A tyrosine at the very end of the chain was the most distinctive residue of this site on the DUF960 domain-containing protein from Butyricicoccus pullicaecorum. Beside it lay hydrophobic side chains on strands, bordered by loops carrying acidic residues. The binder was a nanobody. All structures and binding outcomes here came from prediction, and none was measured.

Target sequence: MKPRYITCGIQTTIPPWLQTLLWYMRDSMEVSERDYLQIFHLSCDGDRQRIEHTQEQPEYKHIVTIPGEQPVEVKVYIIEDPDHITMLLADEY

Starting nanobody: QVQLVESGGGSVQAGGSLRLSCAASGSTFSINAMGWFRQAPGKEREGVAALRWDYGSTYYANSVKGRFTVSLDNAKNTVYLQMNSLKPEDTALYYCAASTEKILFFLRAEAYEYWGQGTQVTVSA

Folding the sequences together gives this model.
Amino acid sequence: MKPRYITCGIQTTIPPWLQTLLWYMRDSMEVSERDYLQIFHLSCDGDRQRIEHTQEQPEYKHIVTIPGEQPVEVKVYIIEDPDHITMLLADEY
Amino acid sequence: QVQLVESGGGSVQAGGSLRLSCAASGSTFSINAMGWFRQAPGKEREGVAALRWDYGSTYYANSVKGRFTVSLDNAKNTVYLQMNSLKPEDTALYYCAASTEKILFFLRAEAYEYWGQGTQVTVSA
């Protein structure tokens, strides 16, 4: 079981409920193989939070739009390394 | 700077195997990733397989998973592509590529700075 980390940018930008949802979306993927890089495009859809979750190999795309008081506009990565997994903002990479 | 030399291409019958080699020279300590790409006539260049230099993590296009294996011999600064169960669709000019920068998308050609001249692989029915 690999330890999971978040960056300072995630901590200050992504509310905890949304962090939990992003981890859940990764963990619940219905794919033959989970890629090392998970890409989450967080965007505003009116007053709703849109989340587009993708990976390259094998191709996967899942979009969720949910109620959110203050939707965030940012790209988030979850990157799996051999001994840990990290959630970070794309611009922190 | 980094120089890359491919070898091991050739002709083989469908179902056969080939092993490509890519020898890196020059500033090899600065390499972060190496990858194999291919281009068939009339088609765009596509990523086939890649690896991270430090961790040895490997990445494969869906069309070659289970058939191709990329590996690294650190002592020789050489990356190999073992190609098994070859199909006519695998016929292409195969290129080795290297990046000295940290990259995120290992099968995208634009991520790589240095390129070899290519080695031809021909798979006949």
């Amino acid at each position: 079981m690999k330890p999971r980390y978040i960056t300072c940018g995630i901590q200050t930008t992504i509310p905890p409920w949304l962090q939990t949802l992003l981890w859940y979306m990764r963990d619940s993927m219905e794919v033959s193989e989970r890629d090392y890089l998970q890409i989450f495009h967080l965007s505003c859809d009116g007053d709703r939070q849109r989340i587009e979750h993708t990976q390259e190999q094998p191709e996967y795309k899942h979009i969720v739009t949910i109620p959110g008081e203050q939707p965030v506009e940012v790209k988030v990565y979850i990157i799996e390394d051999p001994d840990h997994i990290t959630m970070l903002l794309a611009d922190e990479y | 700077q980094v120089q890359l030399v491919e070898s091991g291409g050739g002709s083989v019958q469908a179902g056969g195997s080939l092993r490509l080699s890519c020898a890196a020279s020059g500033s090899t300590f600065s390499i972060n990733a190496m990858g194999w790409f291919r281009q068939a006539p009339g088609k765009e260049r596509e990523g086939v397989a890649a690896l991270r230099w430090d961790y040895g993590s490997t990445y494969y296009a869906n069309s070659v998973k289970g058939r191709f294996t990329v590996s690294l011999d650190n002592a020789k600064n050489t990356v190999y592509l073992q190609m098994n169960s070859l199909k006519p669709e695998d016929t292409a000019l195969y290129y080795c590529a290297a990046s000295t920068e940290k990259i995120l998308f290992f099968l995208r050609a634009e991520a790589y700075e240095y390129w070899g001249q290519g080695t031809q692989v021909t798979v006949s029915a």

Numbering runs sequentially along each chain, without an antibody scheme. In the starting model, the nanobody's CDR3 covered the target's terminal Tyr93, the strand residues Leu37, Ile39, Tyr77 and Ile79, and the loop residue Tyr36. Salt bridges joined the binder's Arg52, Lys65 and Arg108 to the target's Asp81, Glu33 and Glu56, respectively. Each step edited the best design so far, called the parent sequence.

## Step 1: F106Y

F106Y, in CDR3, hurt predicted binding. The binder's Phe106 had packed against the target's Tyr36, whereas the tyrosine variant could not be placed on the target with confidence. The edit added only a hydroxyl, so this ring may have had little room or no polar partner at its tip. Phe106 stayed.

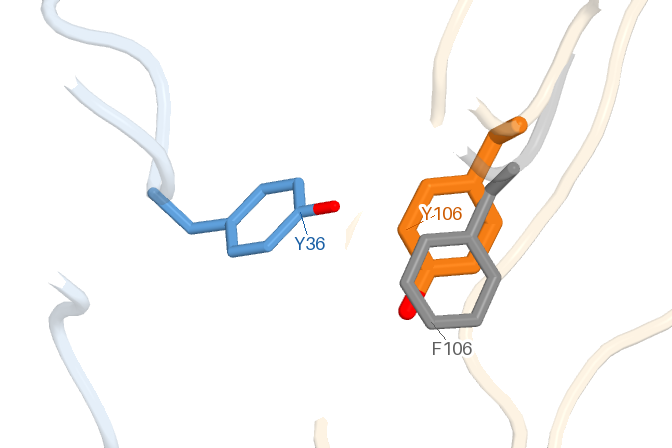
F106Y beside the target's Tyr36, with the old side chain in gray, the new one in orange and target residues in blue. Here and below, any dashes link polar atoms that lie close in one sampled model; the text goes by what most predictions agree on, which may be fewer bonds.

## Step 2: I103L/F105L

The I103L/F105L variant was compared with the parent sequence, and its predicted binding was worse. In CDR3, Ile103 had made a backbone hydrogen bond to the target's Tyr93, and Phe105 had lain against Leu37, Ile39 and Glu56. No reliable complex emerged. Leucine may have covered that patch less fully than a phenyl ring, but the two edits could not be separated, and both were dropped.

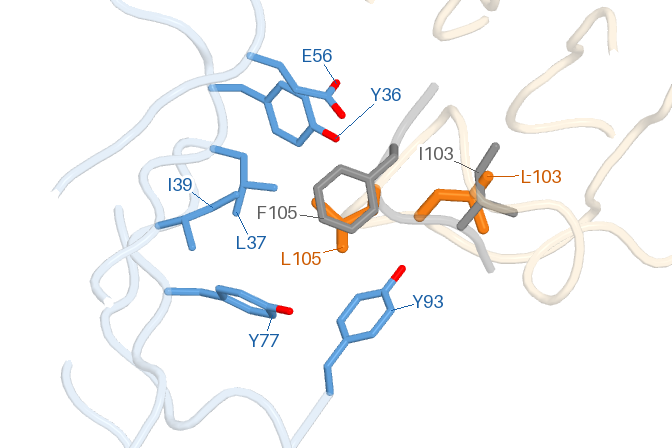
I103L/F105L with the target's Tyr36, Leu37, Ile39, Glu56, Tyr77 and Tyr93.

## Step 3: F105N

F105N probably made a worse binder, according to the prediction, and left the binding mode uncertain. It put a small polar amide where the ring had covered the target's Leu37 and Ile39. Those side chains offer no hydrogen bonds to repay the cost of stripping water from asparagine, a likely reason for the loss. Phe105 was retained.

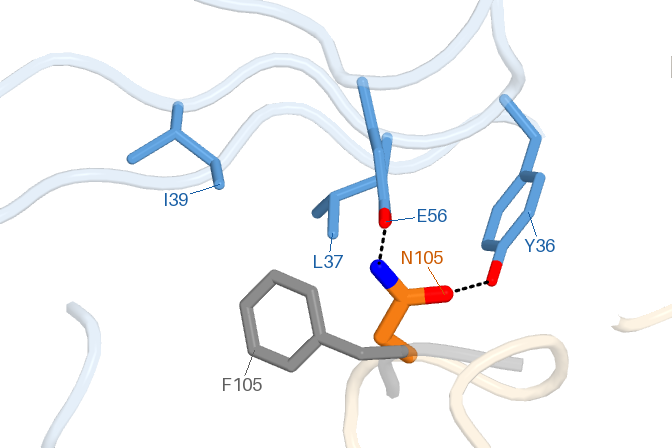
F105N with the target's Tyr36, Leu37, Ile39 and Glu56.

## Step 4: L104Y/F106K

Binding was modelled for L104Y/F106K, and the pair hurt it. The binder's Leu104 had nestled among the target's Leu37, Tyr77, Ile79 and Tyr93, with its backbone hydrogen-bonded to Tyr36. The variant had no dependable pose. Tyrosine may have crowded that hollow, or lysine may have been a poor substitute for the ring against Tyr36. Neither was kept.

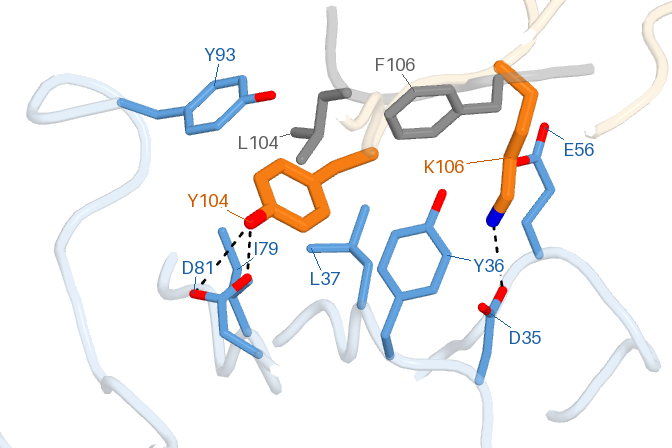
L104Y/F106K with nearby target residues, including Tyr36, Leu37, Ile79 and Tyr93.

## Step 5: Y59S/L107I

Against the parent sequence, Y59S/L107I was predicted to bind worse. Tyr59 in CDR2 had rested on the target's Tyr36, while Leu107 in CDR3 had only grazed Gln57. The new complex was too uncertain to read. Losing the aromatic contact seemed the likelier cause, although a β-branched isoleucine could also have disturbed the loop. The parent sequence stood.

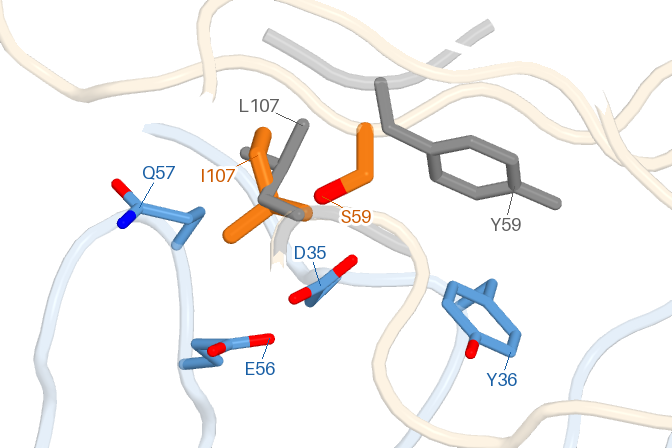
Y59S/L107I with the target's Asp35, Tyr36, Glu56 and Gln57.

## Step 6: R108N

With R108N, the prediction pointed to a poorer binder. Arg108 in CDR3 had formed a salt bridge with the target's Glu56, and without it the model settled on no trustworthy arrangement. Asparagine is shorter and uncharged, so it presumably lacked both the reach and the attraction that suited this carboxylate. The arginine remained.

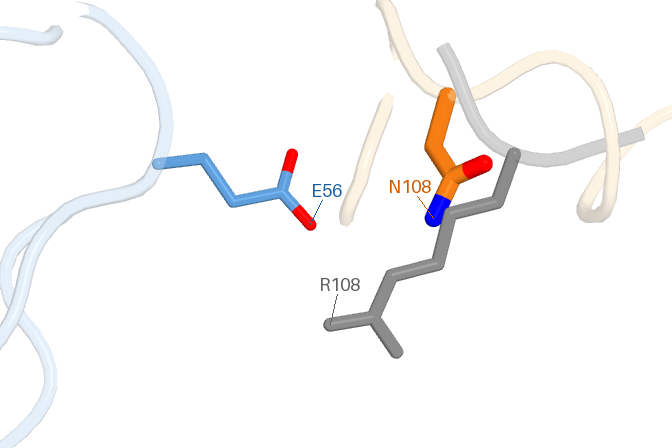
R108N beside the target's Glu56.

## Step 7: Y59D/F105Y

Y59D/F105Y weakened predicted binding, and the docking became uncertain. Aspartate replaced the binder ring that had met the target's Tyr36 and brought negative charge toward an already acidic surface. At binder position 105, tyrosine added a hydroxyl near the target's nonpolar Leu37 and Ile39. Either could have been responsible, and both were discarded.

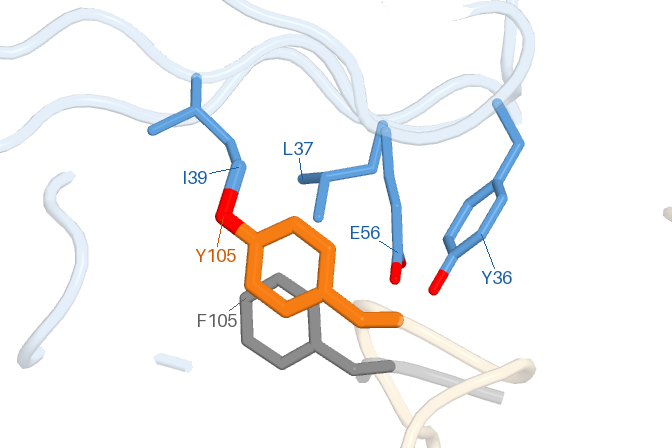
F105Y with the target's Tyr36, Leu37, Ile39 and Glu56.

## Step 8: F106W

When F106W was set against the parent sequence, its computed binding was worse. The indole gave no convincing pose to replace the packing of Phe106 on the target's Tyr36. Together with the tyrosine result, this suggested that aromatic character alone was insufficient and that the compact, nonpolar phenyl ring fitted best. Phe106 again stayed.

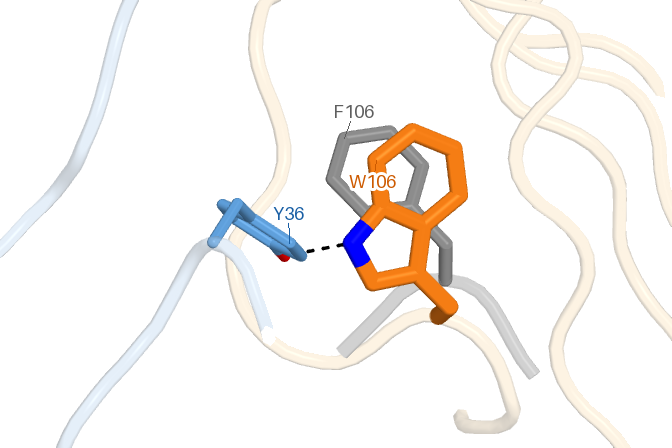
F106W beside the target's Tyr36.

## Step 9: W53A

W53A probably made a better binder, by the model's estimate. Neither tryptophan nor alanine at this CDR2 position touched the target consistently, so the contacts did not explain the gain. Removing a bulky side chain may have let the neighbouring loops settle differently. Ala53 entered the parent sequence.

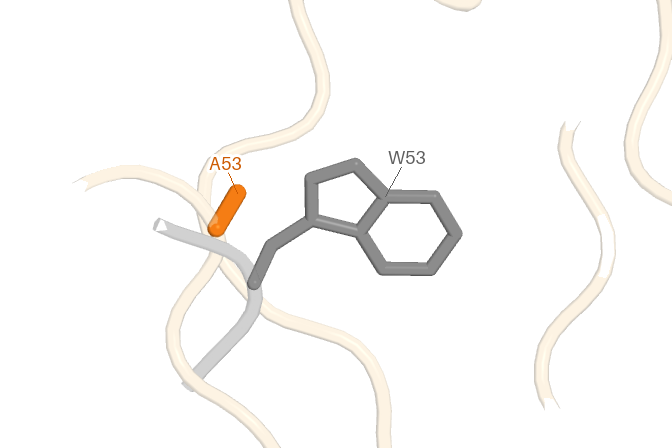
W53A, with no target residue close enough to be drawn.

## Step 10: S57T

Binding was computed for S57T, which helped it. This CDR2 residue only brushed the target's Pro82, both before and after, leaving no new contact to credit. Threonine keeps the hydroxyl and adds a β-branch, which might have steadied the local backbone. Thr57 was carried forward.

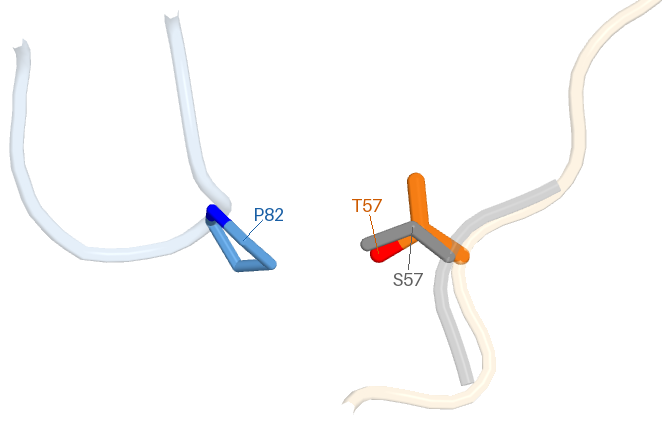
S57T beside the target's Pro82.

## Step 11: L104P

The L104P variant was judged far worse than the parent sequence in predicted binding. Leucine had filled the hollow lined by the target's Leu37, Tyr77, Ile79 and Tyr93, and the proline variant found no credible placement. Proline restricts both its own backbone and that of the preceding residue, so the loop as it then stood may have been unable to accommodate it. The edit was set aside.

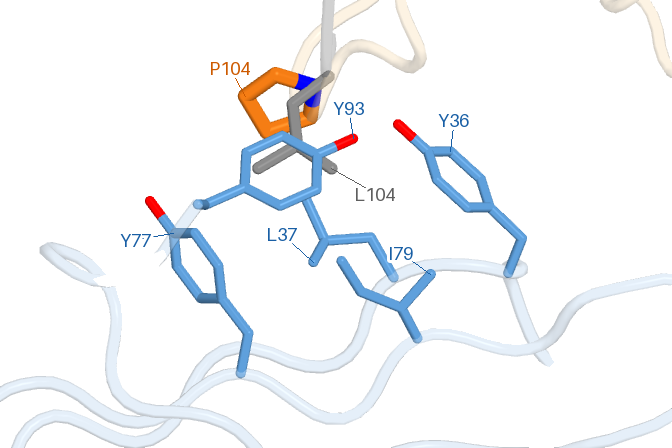
L104P with the target's Tyr36, Leu37, Tyr77, Ile79 and Tyr93.

## Step 12: I103S/L104P

For I103S/L104P, the prediction indicated a better binder. Pro104 kept the backbone hydrogen bond to the target's Tyr36 and the packing on Leu37, Tyr77 and Tyr93, though it no longer reached Ile79. Ser103 gave up its predecessor's backbone bond to Tyr93 and scarcely touched that residue.

The wider interface shifted too. The binder's Phe105 gained packing on the target's Tyr77, and Arg108 on Glu56, while framework Asn62 moved its packing from Pro58 to Gln57. The binder's Tyr55 lost the target's Pro82, and Leu107 lost its light contact with Gln57.

Only the serine distinguished this variant from the previous one, so it was what made proline acceptable. A bulky, β-branched isoleucine just before proline may have strained the loop in a way that serine did not. Serine was never tried alone, and both edits were adopted.

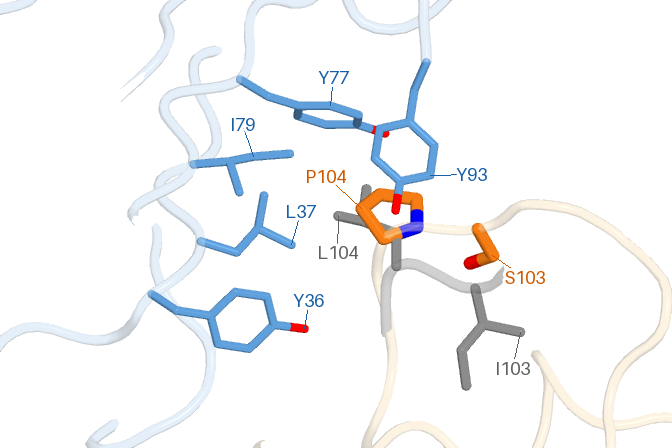
I103S/L104P with the target's Tyr36, Leu37, Tyr77, Ile79 and Tyr93.

## Step 13: N32Y/T100V

N32Y/T100V helped modelled binding. Asn32 in CDR1 had made no lasting target contact, but Tyr32 both packed on and hydrogen-bonded to the target's Tyr93. A long aromatic side chain with a polar tip is well suited to meeting a terminal tyrosine. Position 100 in CDR3 had no stable contact as threonine or valine. Tyr32 was thus the more plausible contributor, though it was not isolated, and both were kept.

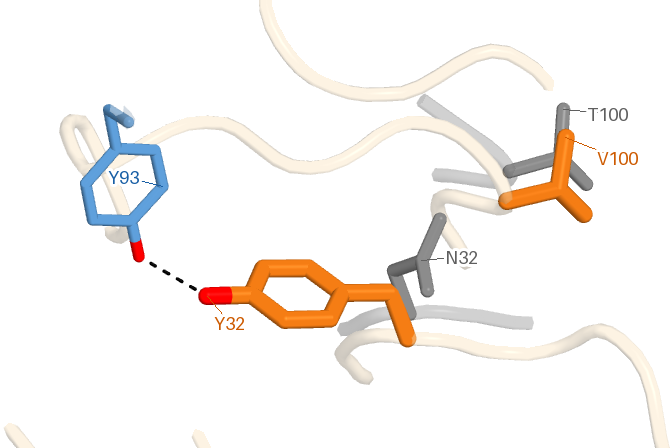
N32Y/T100V with the target's Tyr93.

## Step 14: Y59L/F106S

Compared with the parent sequence, Y59L/F106S was predicted to bind far worse. The binder's Tyr59 and Phe106 had both packed on the target's Tyr36, and Phe106 by then also made a backbone hydrogen bond to it. With both rings gone, no well-defined complex remained. Leucine and serine probably could not supply the same broad contact, although each edit's share was unknown. Both were rejected.

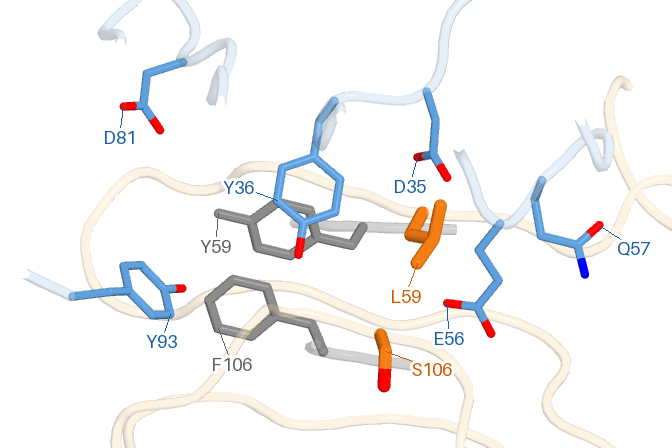
Y59L/F106S with nearby target residues, including Asp35, Tyr36, Glu56 and Gln57.

## Step 15: P104L/R108Y

P104L/R108Y came out of the prediction as probably a far worse binder, with its position on the target unresolved. It removed the proline from the hydrophobic hollow and the arginine that had packed and paired with the target's Glu56. Loss of that charge fitted the R108N result. Leucine had served at binder position 104 earlier, but beside isoleucine, so its return beside serine could also have cost something. The parent sequence was unchanged.

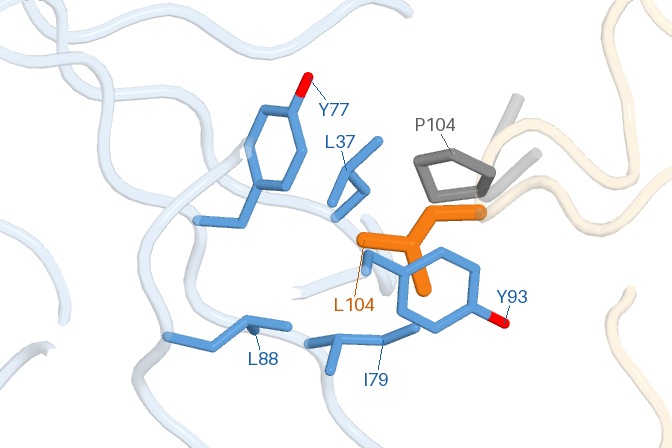
P104L with the target's Leu37, Tyr77, Ile79, Leu88 and Tyr93.

## Step 16: E101K/A109P

Binding was evaluated for E101K/A109P, and the pair improved it in the model. Neither CDR3 position held a persistent target contact before or after, so any explanation was indirect. Reversing the charge may have suited the acidic target, and proline may have stiffened the loop. The two were carried forward together.

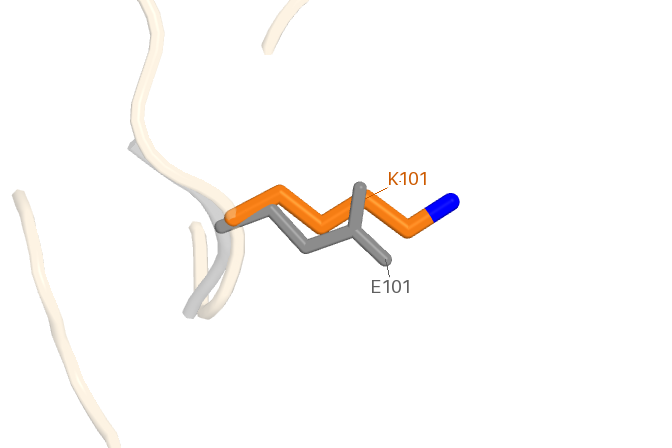
E101K, with no target residue near enough to be shown.

## Step 17: D54E

The D54E variant was assessed against the parent sequence, and its predicted binding was worse. Neither acid at this CDR2 position engaged the target steadily. The binder's Arg52 regained its salt bridge to the target's Asp81, which had lapsed along the way, but framework Tyr60 lost a backbone hydrogen bond to Gln57. The longer side chain may have shifted CDR2, and the recovered salt bridge did not secure an overall gain. Asp54 stayed.

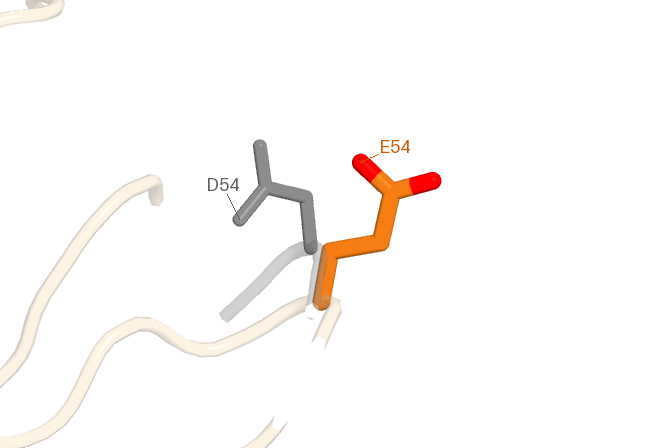
D54E, with no target residue within drawing range.

## The final design

The best design came from step 16 and carried N32Y/W53A/S57T/T100V/E101K/I103S/L104P/A109P. It was predicted to bind far better than the starting nanobody, with a confidently modelled interface.

Final nanobody: QVQLVESGGGSVQAGGSLRLSCAASGSTFSIYAMGWFRQAPGKEREGVAALRADYGTTYYANSVKGRFTVSLDNAKNTVYLQMNSLKPEDTALYYCAASVKKSPFFLRPEAYEYWGQGTQVTVSA

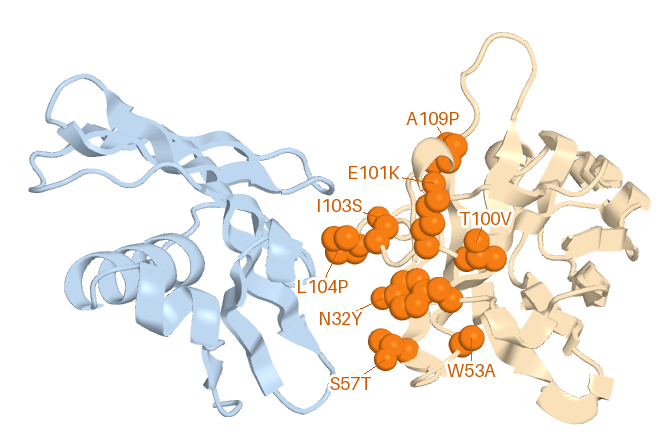
The whole final complex, with the target in pale blue, the binder in pale orange and the side chains that differ from the start as orange spheres.

## What this target wants

The predictions favored a closely fitted, nonpolar CDR3 core. Binder position 104 needed a compact hydrophobic residue against the target's Leu37, Tyr77 and Tyr93, with its backbone bonded to Tyr36. The best design used proline there, preceded by serine. Phenylalanine was preferred at 105, over the target's Leu37, Ile39 and Tyr77, and at 106, against Tyr36. The binder's Tyr59 also met Tyr36, although it was only ever replaced alongside another edit.

Around that core, the favored design held the target's Tyr93 with Tyr32 and Lys102, and paired Arg108 with the target's Glu56 and Lys65 with Glu33. Framework Tyr60 and Asn62 made backbone hydrogen bonds to the target's Gln57. Predicted gains also came from positions with little or no contact, notably Ala53 and Thr57.

The predictions argued against replacing either core phenylalanine, even with another aromatic at 106, and against removing the charge at 108, lengthening Asp54, or placing Pro104 directly after isoleucine.